Interviewer: The target is ribosome-binding factor A: MVKESSYRAKRVSHLIQQEISQYLIEELPEMVGFLTVTGVEMPPDLLTAKISVSVLEKNRRESTLRLLQKKVPYFRKLLANRLNLRYNPQLIFVIDHSADYEEKIDQLLELVKKNEPEDKN

The starting antibody Fv, numbered sequentially along each chain, is: VH: QVQLVQSGAEVKKPGSSVKVSCKASGYSFNDFIINWVRQAPGQGLEWIGQIIPENDVTNYNAKFQGRVTITVDKSTTTAYMELSSLRSEDTAVYFCAGRDGNGFVIGMYYWGQGTTVTVSS VL: DIQMTQSPSSLSASVGDRVTITCKASQDIKKWLAWYQQKPGKAPKFLIYYAYLLLWGVPDRFSGSGSGTDFTLTISSLQPEDFATYFCQQQYSTPRTFGQGTKLEIK

Structure prediction before any mutation:
């Protein structure tokens, strides 16, 4: 019972990710390989969807978010038609920085390995 | 460009009702969520409820136990909050606040100027 | 209903100080949390959504962090115009609920 709203949010999130990703492939093919939807998160009330995107070129992150935001009314109509939602959630796009952080962590770990004494084993 | 303009201050007797209006301009009204929030003198913010004009779905704070009705008139792009069986503790500034469902932020971004309701004998 | 508890209720700080205000949720709300600033006699001003995302035009000295049940609003170098009351508000479910507020006094 309590978990039903959580499962619905996860299911709708996955469907939104699929639909937005499909749109990017079909309508913005020039962005394929440079813009990827990496995740969608929704709270249980389904009123908002946070859409995480990876933008390969860091200097294009702001302009890409602005482009996506301009298409929000279209995305909301697309989702309404395909997902039969009672209320079309507000969509917000954010940059997924996880690759940036993992690269920095890997660099720091390599520095720690270089500086460690070799006599432990 | 978006403005929320509320009706004027009201002085009411205990046991009566008040209906506060909130006229929206510059809005895609059907894509919006309109909230009502009140603030008693010297006190914090208290959420009363919300309405989704697209499908007239309302959600209310249980504290108001059937005393509140939130409605919209789409033809005039005006939301209304009616509070009945007024008590002295209902004395507060009443705000309408909203978010554009097509906007890029989530939360109560647009606020009316507030309507002071005074309940006294 | 999700209860939001802020601390402290009020604090005094000097211009240039780093200020931290905390907000606790009665259940896991992930990062679905907003912060508002309110000056006397005015409607609240929206500052932060999704725990850490600043609205355009909000100065960079403001930052938000946290996840789950524990959240913070930080002002890195307090300015005279930051005197206000600050509210957190959960964006996770209805009914929407606010913290009781933290009054920040500049002195």
């Amino acid at each position: 019972m309590v978990k039903e709203s959580s499962y619905r949010a996860k299911r709708v999130s996955h469907l939104i990710q699929q639909e937005i990703s499909q749109y990017l492939i079909e309508e913005l093919p020039e962005m394929v390989g440079f813009l990827t939807v990496t995740g969608v998160e929704m709270p249980p009330d389904l009123l908002t969807a946070k859409i995480s995107v990876s933008v390969l070129e860091k200097n294009r992150r702001e302009s890409t978010l602005r482009l996506l935001q301009k298409k929000v009314p279209y995305f909301r109509k697309l989702l309404a038609n395909r997902l039969n939602l009672r209320y079309n959630p507000q969509l917000i796009f954010v940059i997924d920085h996880s690759a940036d952080y993992e690269e920095k962590i890997d660099q720091l770990l390599e520095l720690v390995k270089k500086n460690e004494p070799e006599d432990k084993n | 460009q978006v403005q929320l303009v509320q009706s004027g201050a009201e002085v009411k007797k205990p046991g009566s009702s008040v209906k506060v209006s909130c006229k929206a301009s510059g809005y895609s009204f059907n894509d919006f969520i309109i909230n009502w929030v009140r603030q008693a003198p010297g006190q914090g913010l208290e959420w009363i409820g919300q309405i989704i004009p697209e499908n007239d779905v309302t959600n209310y704070n249980a504290k108001f136990q059937g005393r509140v009705t939130i409605t919209v008139d789409k033809s005039t792009t005006t939301a209304y909050m009616e509070l009945s069986s007024l008590r002295s503790e209902d004395t507060a500034v009443y705000f309408c606040a909203g978010r554009d469902g097509n906007g890029f932020v989530i939360g109560m971004y647009y606020w009316g100027q507030g309507t002071t309701v005074t309940v006294s004998s | 209903d999700i209860q939001m508890t802020q601390s402290p209720s009020s604090l005094s700080a000097s211009v240039g100080d780093r200020v931290t205000i905390t907000c606790k949720a009665s259940q896991d709300i992930k990062k679905w949390l907003a912060w508002y600033q309110q000056k006397p006699g005015k409607a609240p001003k929206f500052l932060i959504y999704y725990a850490y995302l600043l609205l355009w035009g909000v100065p960079d000295r403001f930052s938000g962090s946290g996840s789950g049940t524990d959240f913070t609003l930080t002002i890195s170098s307090l300015q005279p115009e930051d005197f206000a009351t600050y509210f957190c508000q959960q964006q996770y479910s209805t009914p929407r609920t606010f913290g009781q507020g933290t009054k920040l006094e500049i002195k």

Designer: Every structure and binding change here is a computational prediction, not an observation.

Interviewer: Suppose someone swaps in L:T94R, with L: marking the light chain, H: the heavy, and no prefix the target. Would that be an upgrade?

Designer: No, a large predicted downgrade. L:T94 in CDR-L3 only grazes D45. Arginine might seem a natural partner for that acid, but the variant has no reliable modelled pose, so perhaps the long, charged side chain fits poorly. The starting design remains the reference.

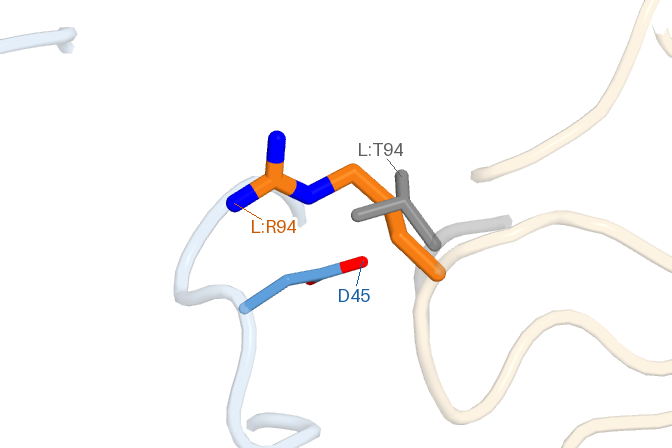
L:T94R is overlaid on the reference pose near D45, with the old side chain gray, the new one orange and the target blue. In every panel, a dashed line is a polar contact in that particular model; the text follows the consensus of the predictions, so the two can differ.

Interviewer: Does H:N102D/H:V105P/H:I106T help or hurt?

Designer: It hurts predicted binding. In the reference's CDR-H3, H:N102 rests on P73 and hydrogen-bonds to R76, the H:V105 backbone bonds to Q90, and H:I106 lies against T48, Q90 and I92. The variant's placement is uncertain. Proline lacks a backbone NH and could disturb the Q90 pairing, though any of the three swaps may contribute.

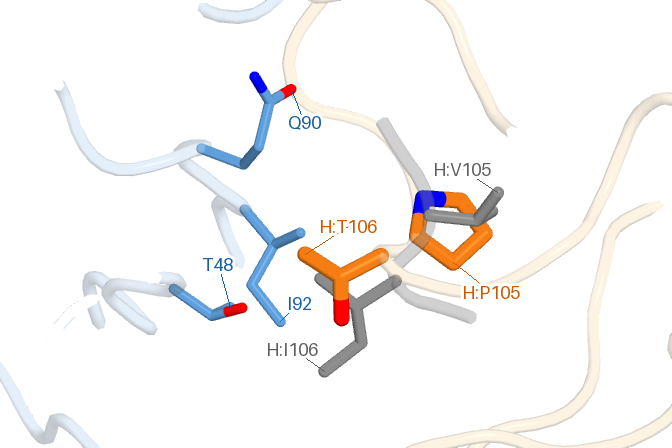
H:I106T and H:V105P are shown with T48, Q90 and I92.

Interviewer: Can H:E54V/H:F104Y/L:Y49K out-bind the reference?

Designer: No, it is predicted to fall far short. H:E54 in CDR-H2 skims Y87 and N88, H:F104 leans on Q69, and framework residue L:Y49 covers I92. Lysine may be a poor neighbor for that hydrophobic side chain, but without a dependable pose the cause stays open.

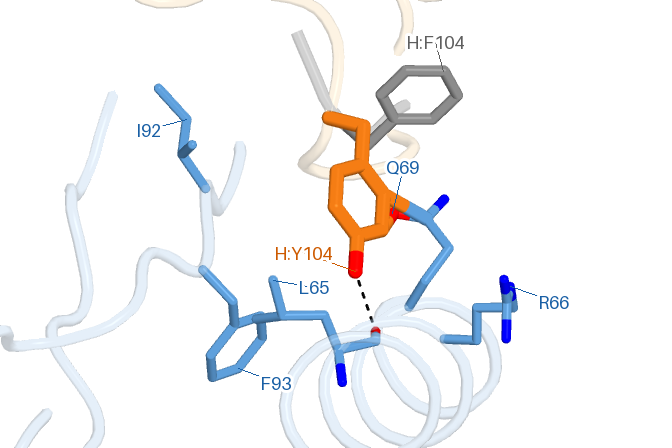
H:F104Y is shown with L65, R66, Q69, I92 and F93.

Interviewer: Does H:R99K/H:G101S/H:N102D compromise recognition of the target?

Designer: Yes, modelled recognition is compromised. H:R99 hydrogen-bonds to T48, Q90 and the L47 backbone, whereas lysine, lacking arginine's broad array of donors, keeps only the packing on Q90. H:S101 and H:D102 lose their predecessors' bonds to R76, and the aspartate merely brushes Q69. The backbone bonds from H:D100, H:G103 and H:V105 to Q90 also vanish, suggesting that the swaps together unseat CDR-H3.

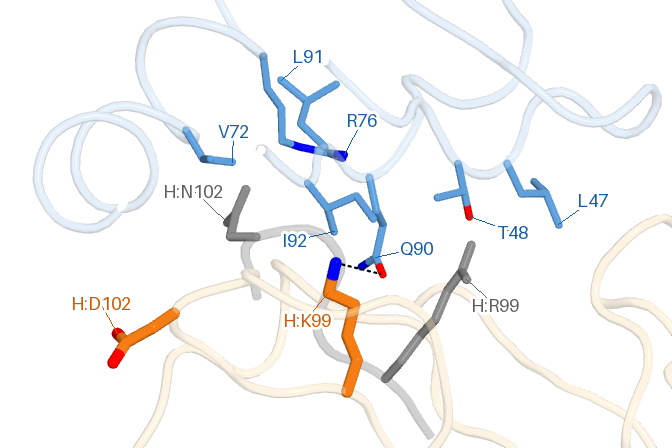
H:R99K and H:N102D are shown with target residues including L47, T48, R76 and Q90.

Interviewer: Is binding gained or reduced with H:N55D/H:G101N/L:W32F?

Designer: Greatly reduced, by prediction. H:N55 bonds to the R86 backbone, and the H:G101 backbone to R76. L:W32 in CDR-L1 bonds to E41 while spreading over E41, M42, P43 and T48. Phenylalanine is smaller and lacks the ring NH, but no trustworthy pose shows which contacts fail.

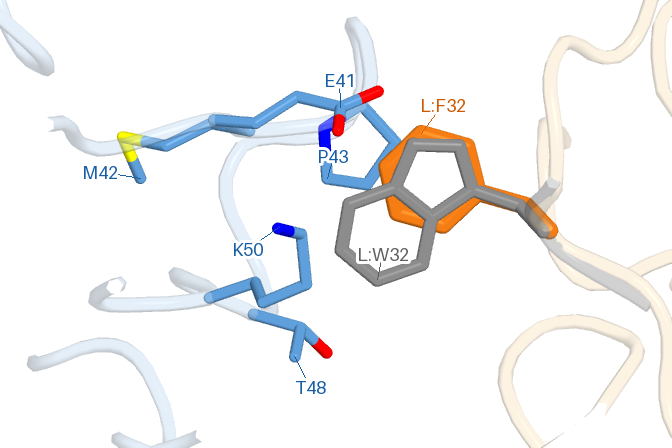
L:W32F is overlaid on the reference pose beside E41, M42, P43, T48 and K50.

Interviewer: Suppose H:N55D goes in alone. Is that an upgrade?

Designer: No, a steep computed downgrade, with no convincing pose. Asparagine at this CDR-H2 position can donate a hydrogen bond to the R86 backbone. Aspartate has nearly the same shape but cannot donate, and its charge would plausibly be unwelcome beside a carbonyl. This swap could be enough to account for the previous round, though that doesn't clear its companions.

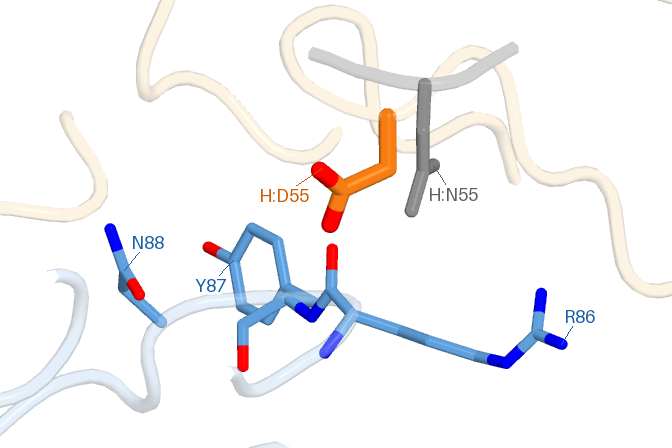
H:N55D is overlaid on the reference pose near R86, Y87 and N88.

Interviewer: Does H:R99L/H:F104D/L:Y92R help or hurt?

Designer: It is predicted to hurt badly. Leucine cannot reproduce the side-chain bonds from H:R99 to L47, T48 and Q90. The other swaps put charges where H:F104 meets Q69 and L:Y92 meets P44. The new contacts are uncertain, so I can't apportion the loss.

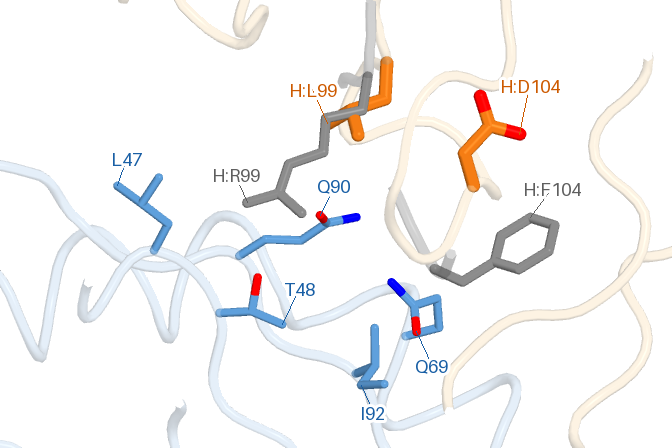
H:F104D and H:R99L are overlaid on the reference pose with L47, T48, Q69, Q90 and I92.

Interviewer: Can H:I106P/L:Q91Y/L:T94L out-bind the reference?

Designer: Yes, the prediction says it can, and all three swaps enter the new reference. L:L94 settles against L47, where threonine only grazed D45. H:P106 keeps just I92 of isoleucine's three partners, while L:Y91 extends a faint touch on P43 to D45 and T48.

Elsewhere, the H:N102 backbone gains a bond to Q69, but the H:D31 salt bridge with R76, the L:W32 bond to E41 and the L:Y49 packing on I92 disappear. The hydrophobic leucine pairing is an appealing explanation, although no round isolates it.

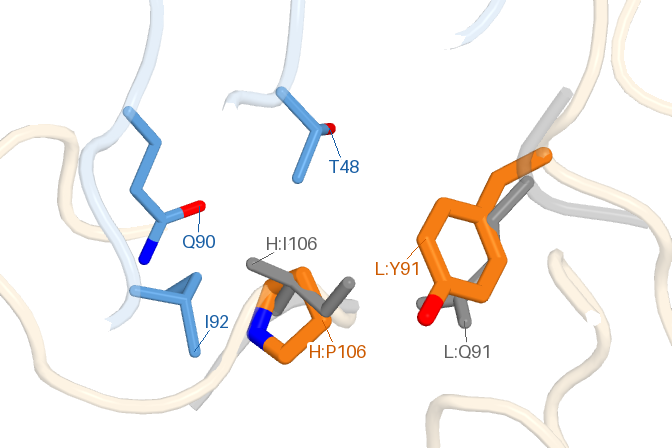
H:I106P and L:Q91Y are shown with T48, Q90 and I92, the old binder overlaid on the new pose.

Interviewer: Does H:N59Y/H:D100H/L:S93R compromise recognition?

Designer: Yes, predicted recognition suffers severely. H:N59 sits at the fringe of Y87, L:S93 at the fringe of D45, and H:D100 bonds to Q90 through its backbone. All three replacements are bulkier, so crowding is possible, but there is no firm pose to explain the result.

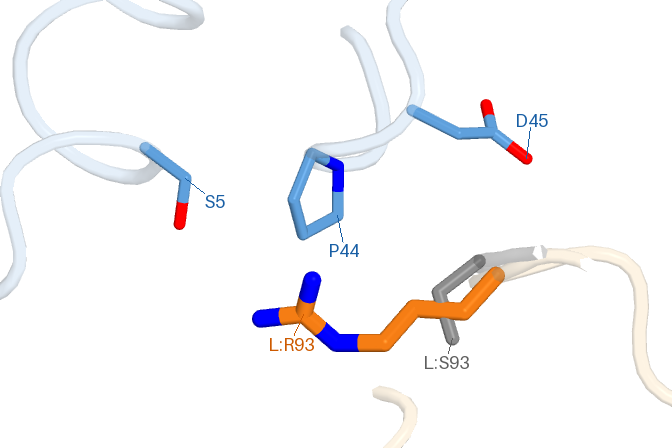
L:S93R is shown with S5, P44 and D45.

Interviewer: Is binding gained or reduced with H:D100P/L:L54H/L:Y91S?

Designer: Sharply reduced in the model. L:L54 in CDR-L2 has no persistent target contact, and L:Y91 makes only light ones. Proline could distort the backbone through which H:D100 holds Q90, but that is a guess, given three swaps and an unresolved pose.

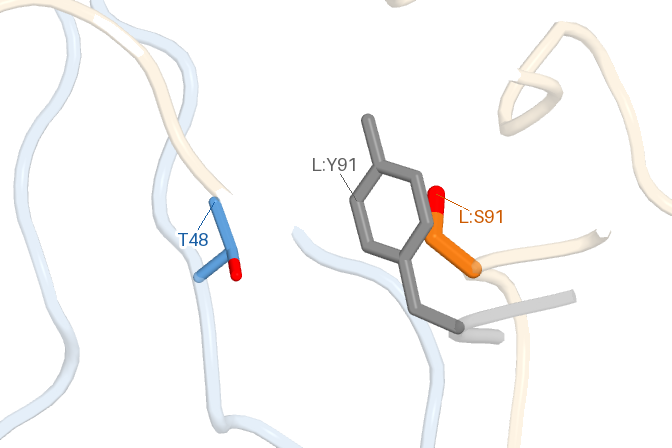
L:Y91S is shown with T48.

Interviewer: Suppose someone swaps in H:G101I. Would binding get an upgrade?

Designer: Yes, a predicted upgrade, and this becomes the reference. The glycine has only glancing contact with V72, R76, Q90 and L91, whereas isoleucine packs against R76. Arginine has a hydrocarbon stretch below its charged tip, so the gain plausibly comes from covering surface that glycine cannot reach.

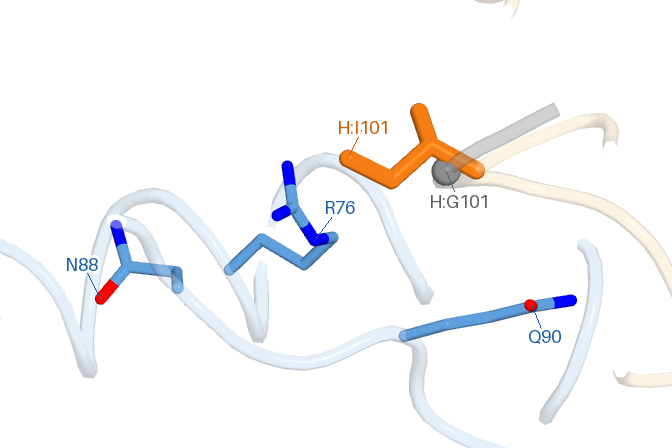
H:G101I is shown with R76, N88 and Q90.

Interviewer: Does L:Y92D help or hurt?

Designer: It hurts computed binding greatly. L:Y92 in CDR-L3 lies against P44, and aromatic rings generally pair well with proline. The variant cannot be placed with confidence, but a short acid presumably forfeits that packing and may be repelled by neighboring D45.

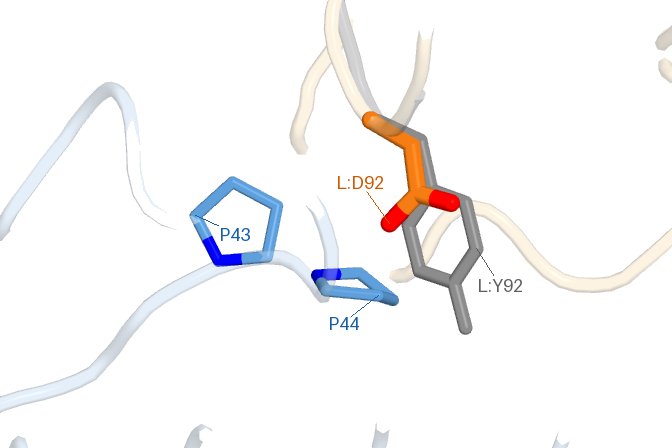
L:Y92D is overlaid on the reference pose beside P43 and P44.

Interviewer: Can H:N102D/L:Y50L/L:Y92F out-bind the reference?

Designer: No, it is expected to fall far short. H:N102 now contacts V72 and bonds through its backbone to Q69. L:Y50 in CDR-L2 bonds to E41 and rests against K50. Leucine has no side-chain donor for E41, while L:F92 at least retains a ring for P44. No clear pose emerges. H:N102D has now appeared in three losing rounds, but never alone.

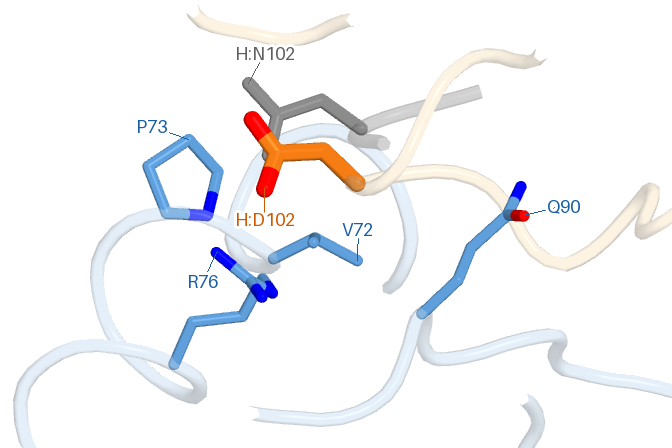
H:N102D is overlaid on the reference pose with V72, P73, R76 and Q90.

Interviewer: Does H:I101E/H:F104E/L:L94A compromise recognition?

Designer: Yes, heavily, according to the prediction. H:E101 gives up the packing on R76 and forms no lasting salt bridge in return. H:E104 still meets Q69, but L:A94 loses L47 and only brushes D45. The bonds from H:R99 to T48 and from the H:G103 backbone to Q90 also go. New packing of H:R99 on Q90 and L:Y91 on T48 apparently cannot compensate.

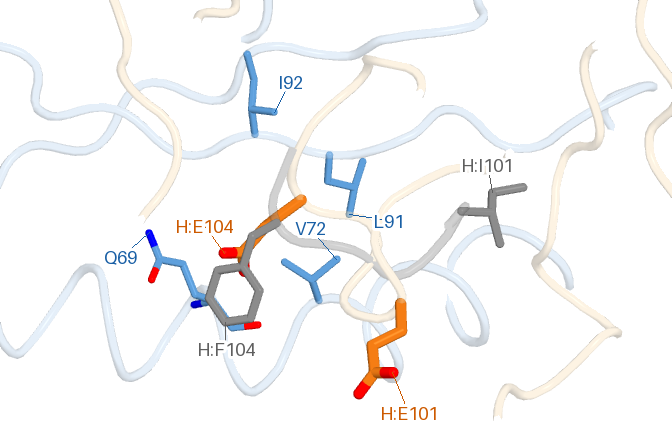
H:F104E and H:I101E are shown with Q69, V72, L91 and I92, the old binder overlaid on the new pose.

Interviewer: Is binding gained or reduced with H:F32L/H:I101Q/H:F104S?

Designer: Gained, in the model, so all three join the reference. H:Q101 preserves the packing on R76, and H:S104 that on Q69. Neither residue at H:32 in CDR-H1 steadily touches the target, while L:Y50 adds packing against E41. Such similar contacts don't really explain the gain. They do suggest that R76 accepts a polar, uncharged neighbor and that Q69 needs no aromatic partner.

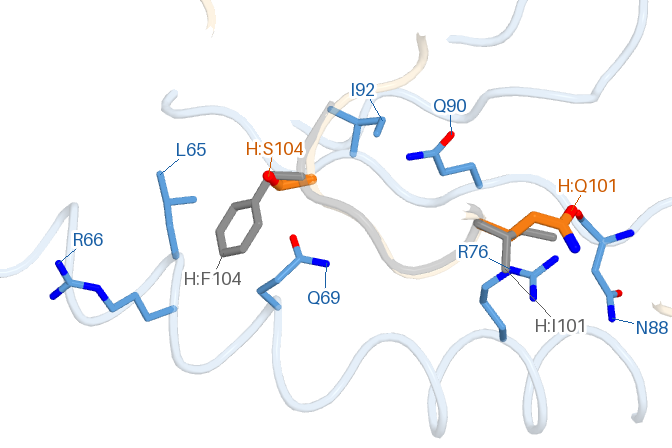
H:I101Q and H:F104S are shown with target residues including Q69, R76, Q90 and I92.

Interviewer: Suppose H:S104G/L:W32F/L:L94V goes in. Is that an upgrade?

Designer: No, a major predicted downgrade. Each side chain shrinks. H:G104 barely reaches Q69 and I92, L:F32 keeps E41, M42 and P43 but loses T48 and K50, and L:V94 only skims L47 and D45. H:R99 also loses its bonds to L47 and T48, and L:Y50 its packing on E41. The thinner packing may collectively loosen this region.

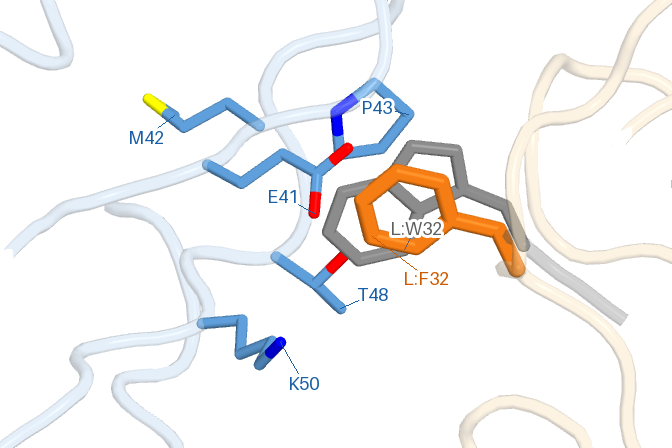
L:W32F is shown with E41, M42, P43, T48 and K50.

Interviewer: Does L:R96W help or hurt?

Designer: Neither; predicted binding is about the same, so the reference stays. This CDR-L3 swap trades a salt bridge with D45 for a hydrogen bond to it and packing on L47. H:N59 gains a bond to R86 and L:Y92 a backbone-to-backbone bond with D45, while H:V57 loses its packing on Y87. The changes seem to cancel.

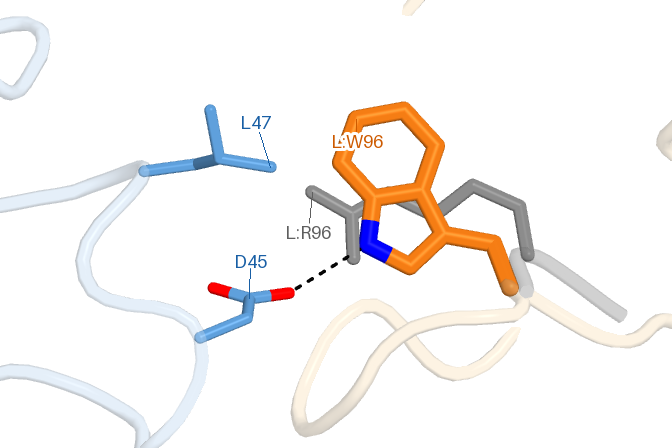
L:R96W is shown with D45 and L47.

Interviewer: Which design comes out best overall?

Designer: The one carrying H:F32L/H:G101Q/H:F104S/H:I106P/L:Q91Y/L:T94L. It is predicted to bind far better than the start, and its interface is modelled with confidence. Its sequence is: VH: QVQLVQSGAEVKKPGSSVKVSCKASGYSFNDLIINWVRQAPGQGLEWIGQIIPENDVTNYNAKFQGRVTITVDKSTTTAYMELSSLRSEDTAVYFCAGRDQNGSVPGMYYWGQGTTVTVSS VL: DIQMTQSPSSLSASVGDRVTITCKASQDIKKWLAWYQQKPGKAPKFLIYYAYLLLWGVPDRFSGSGSGTDFTLTISSLQPEDFATYFCQQYYSLPRTFGQGTKLEIK

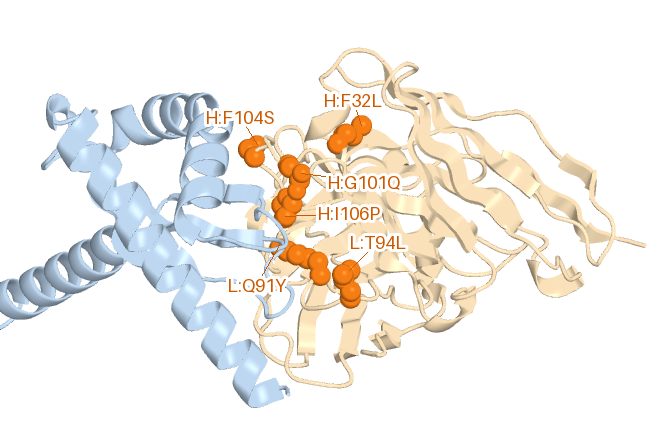
The whole final complex is shown with the target pale blue, the binder pale orange and side chains that differ from the start as orange spheres.

Interviewer: What does this target want from a binder?

Designer: The predictions favor a CDR-H3 that holds Q90 through the backbones of H:D100, H:G103 and H:V105, with arginine at H:99 bonding to L47, T48 and Q90. They favor an uncharged side chain at H:101 large enough to pack on R76, such as isoleucine or glutamine. H:N102 meets Q69, V72 and P73, while serine at H:104 and proline at H:106 suffice against Q69 and I92 respectively. In CDR-H2, the preference is for a neutral donor at H:55 facing the R86 backbone, alongside hydrophobic H:I52 and H:V57 on Y87 and acidic H:E54 paired with R76.

On the light chain, they favor aromatics: L:W32 across E41 to P43, T48 and K50, L:Y50 at E41 and K50, and L:Y92 on P44. Leucine at L:94 reaches L47, and either arginine or tryptophan at L:96 serves D45.

The clearest things to avoid are aspartate at H:55 or L:92 and arginine at L:94, each predicted to be very costly alone. Combined swaps argue more tentatively against replacing H:R99, putting proline at H:100 or H:105, adding acids at H:101 or H:102, and shrinking L:W32 or L:L94. In these predictions, a nearby opposite charge is not enough to justify a charged swap.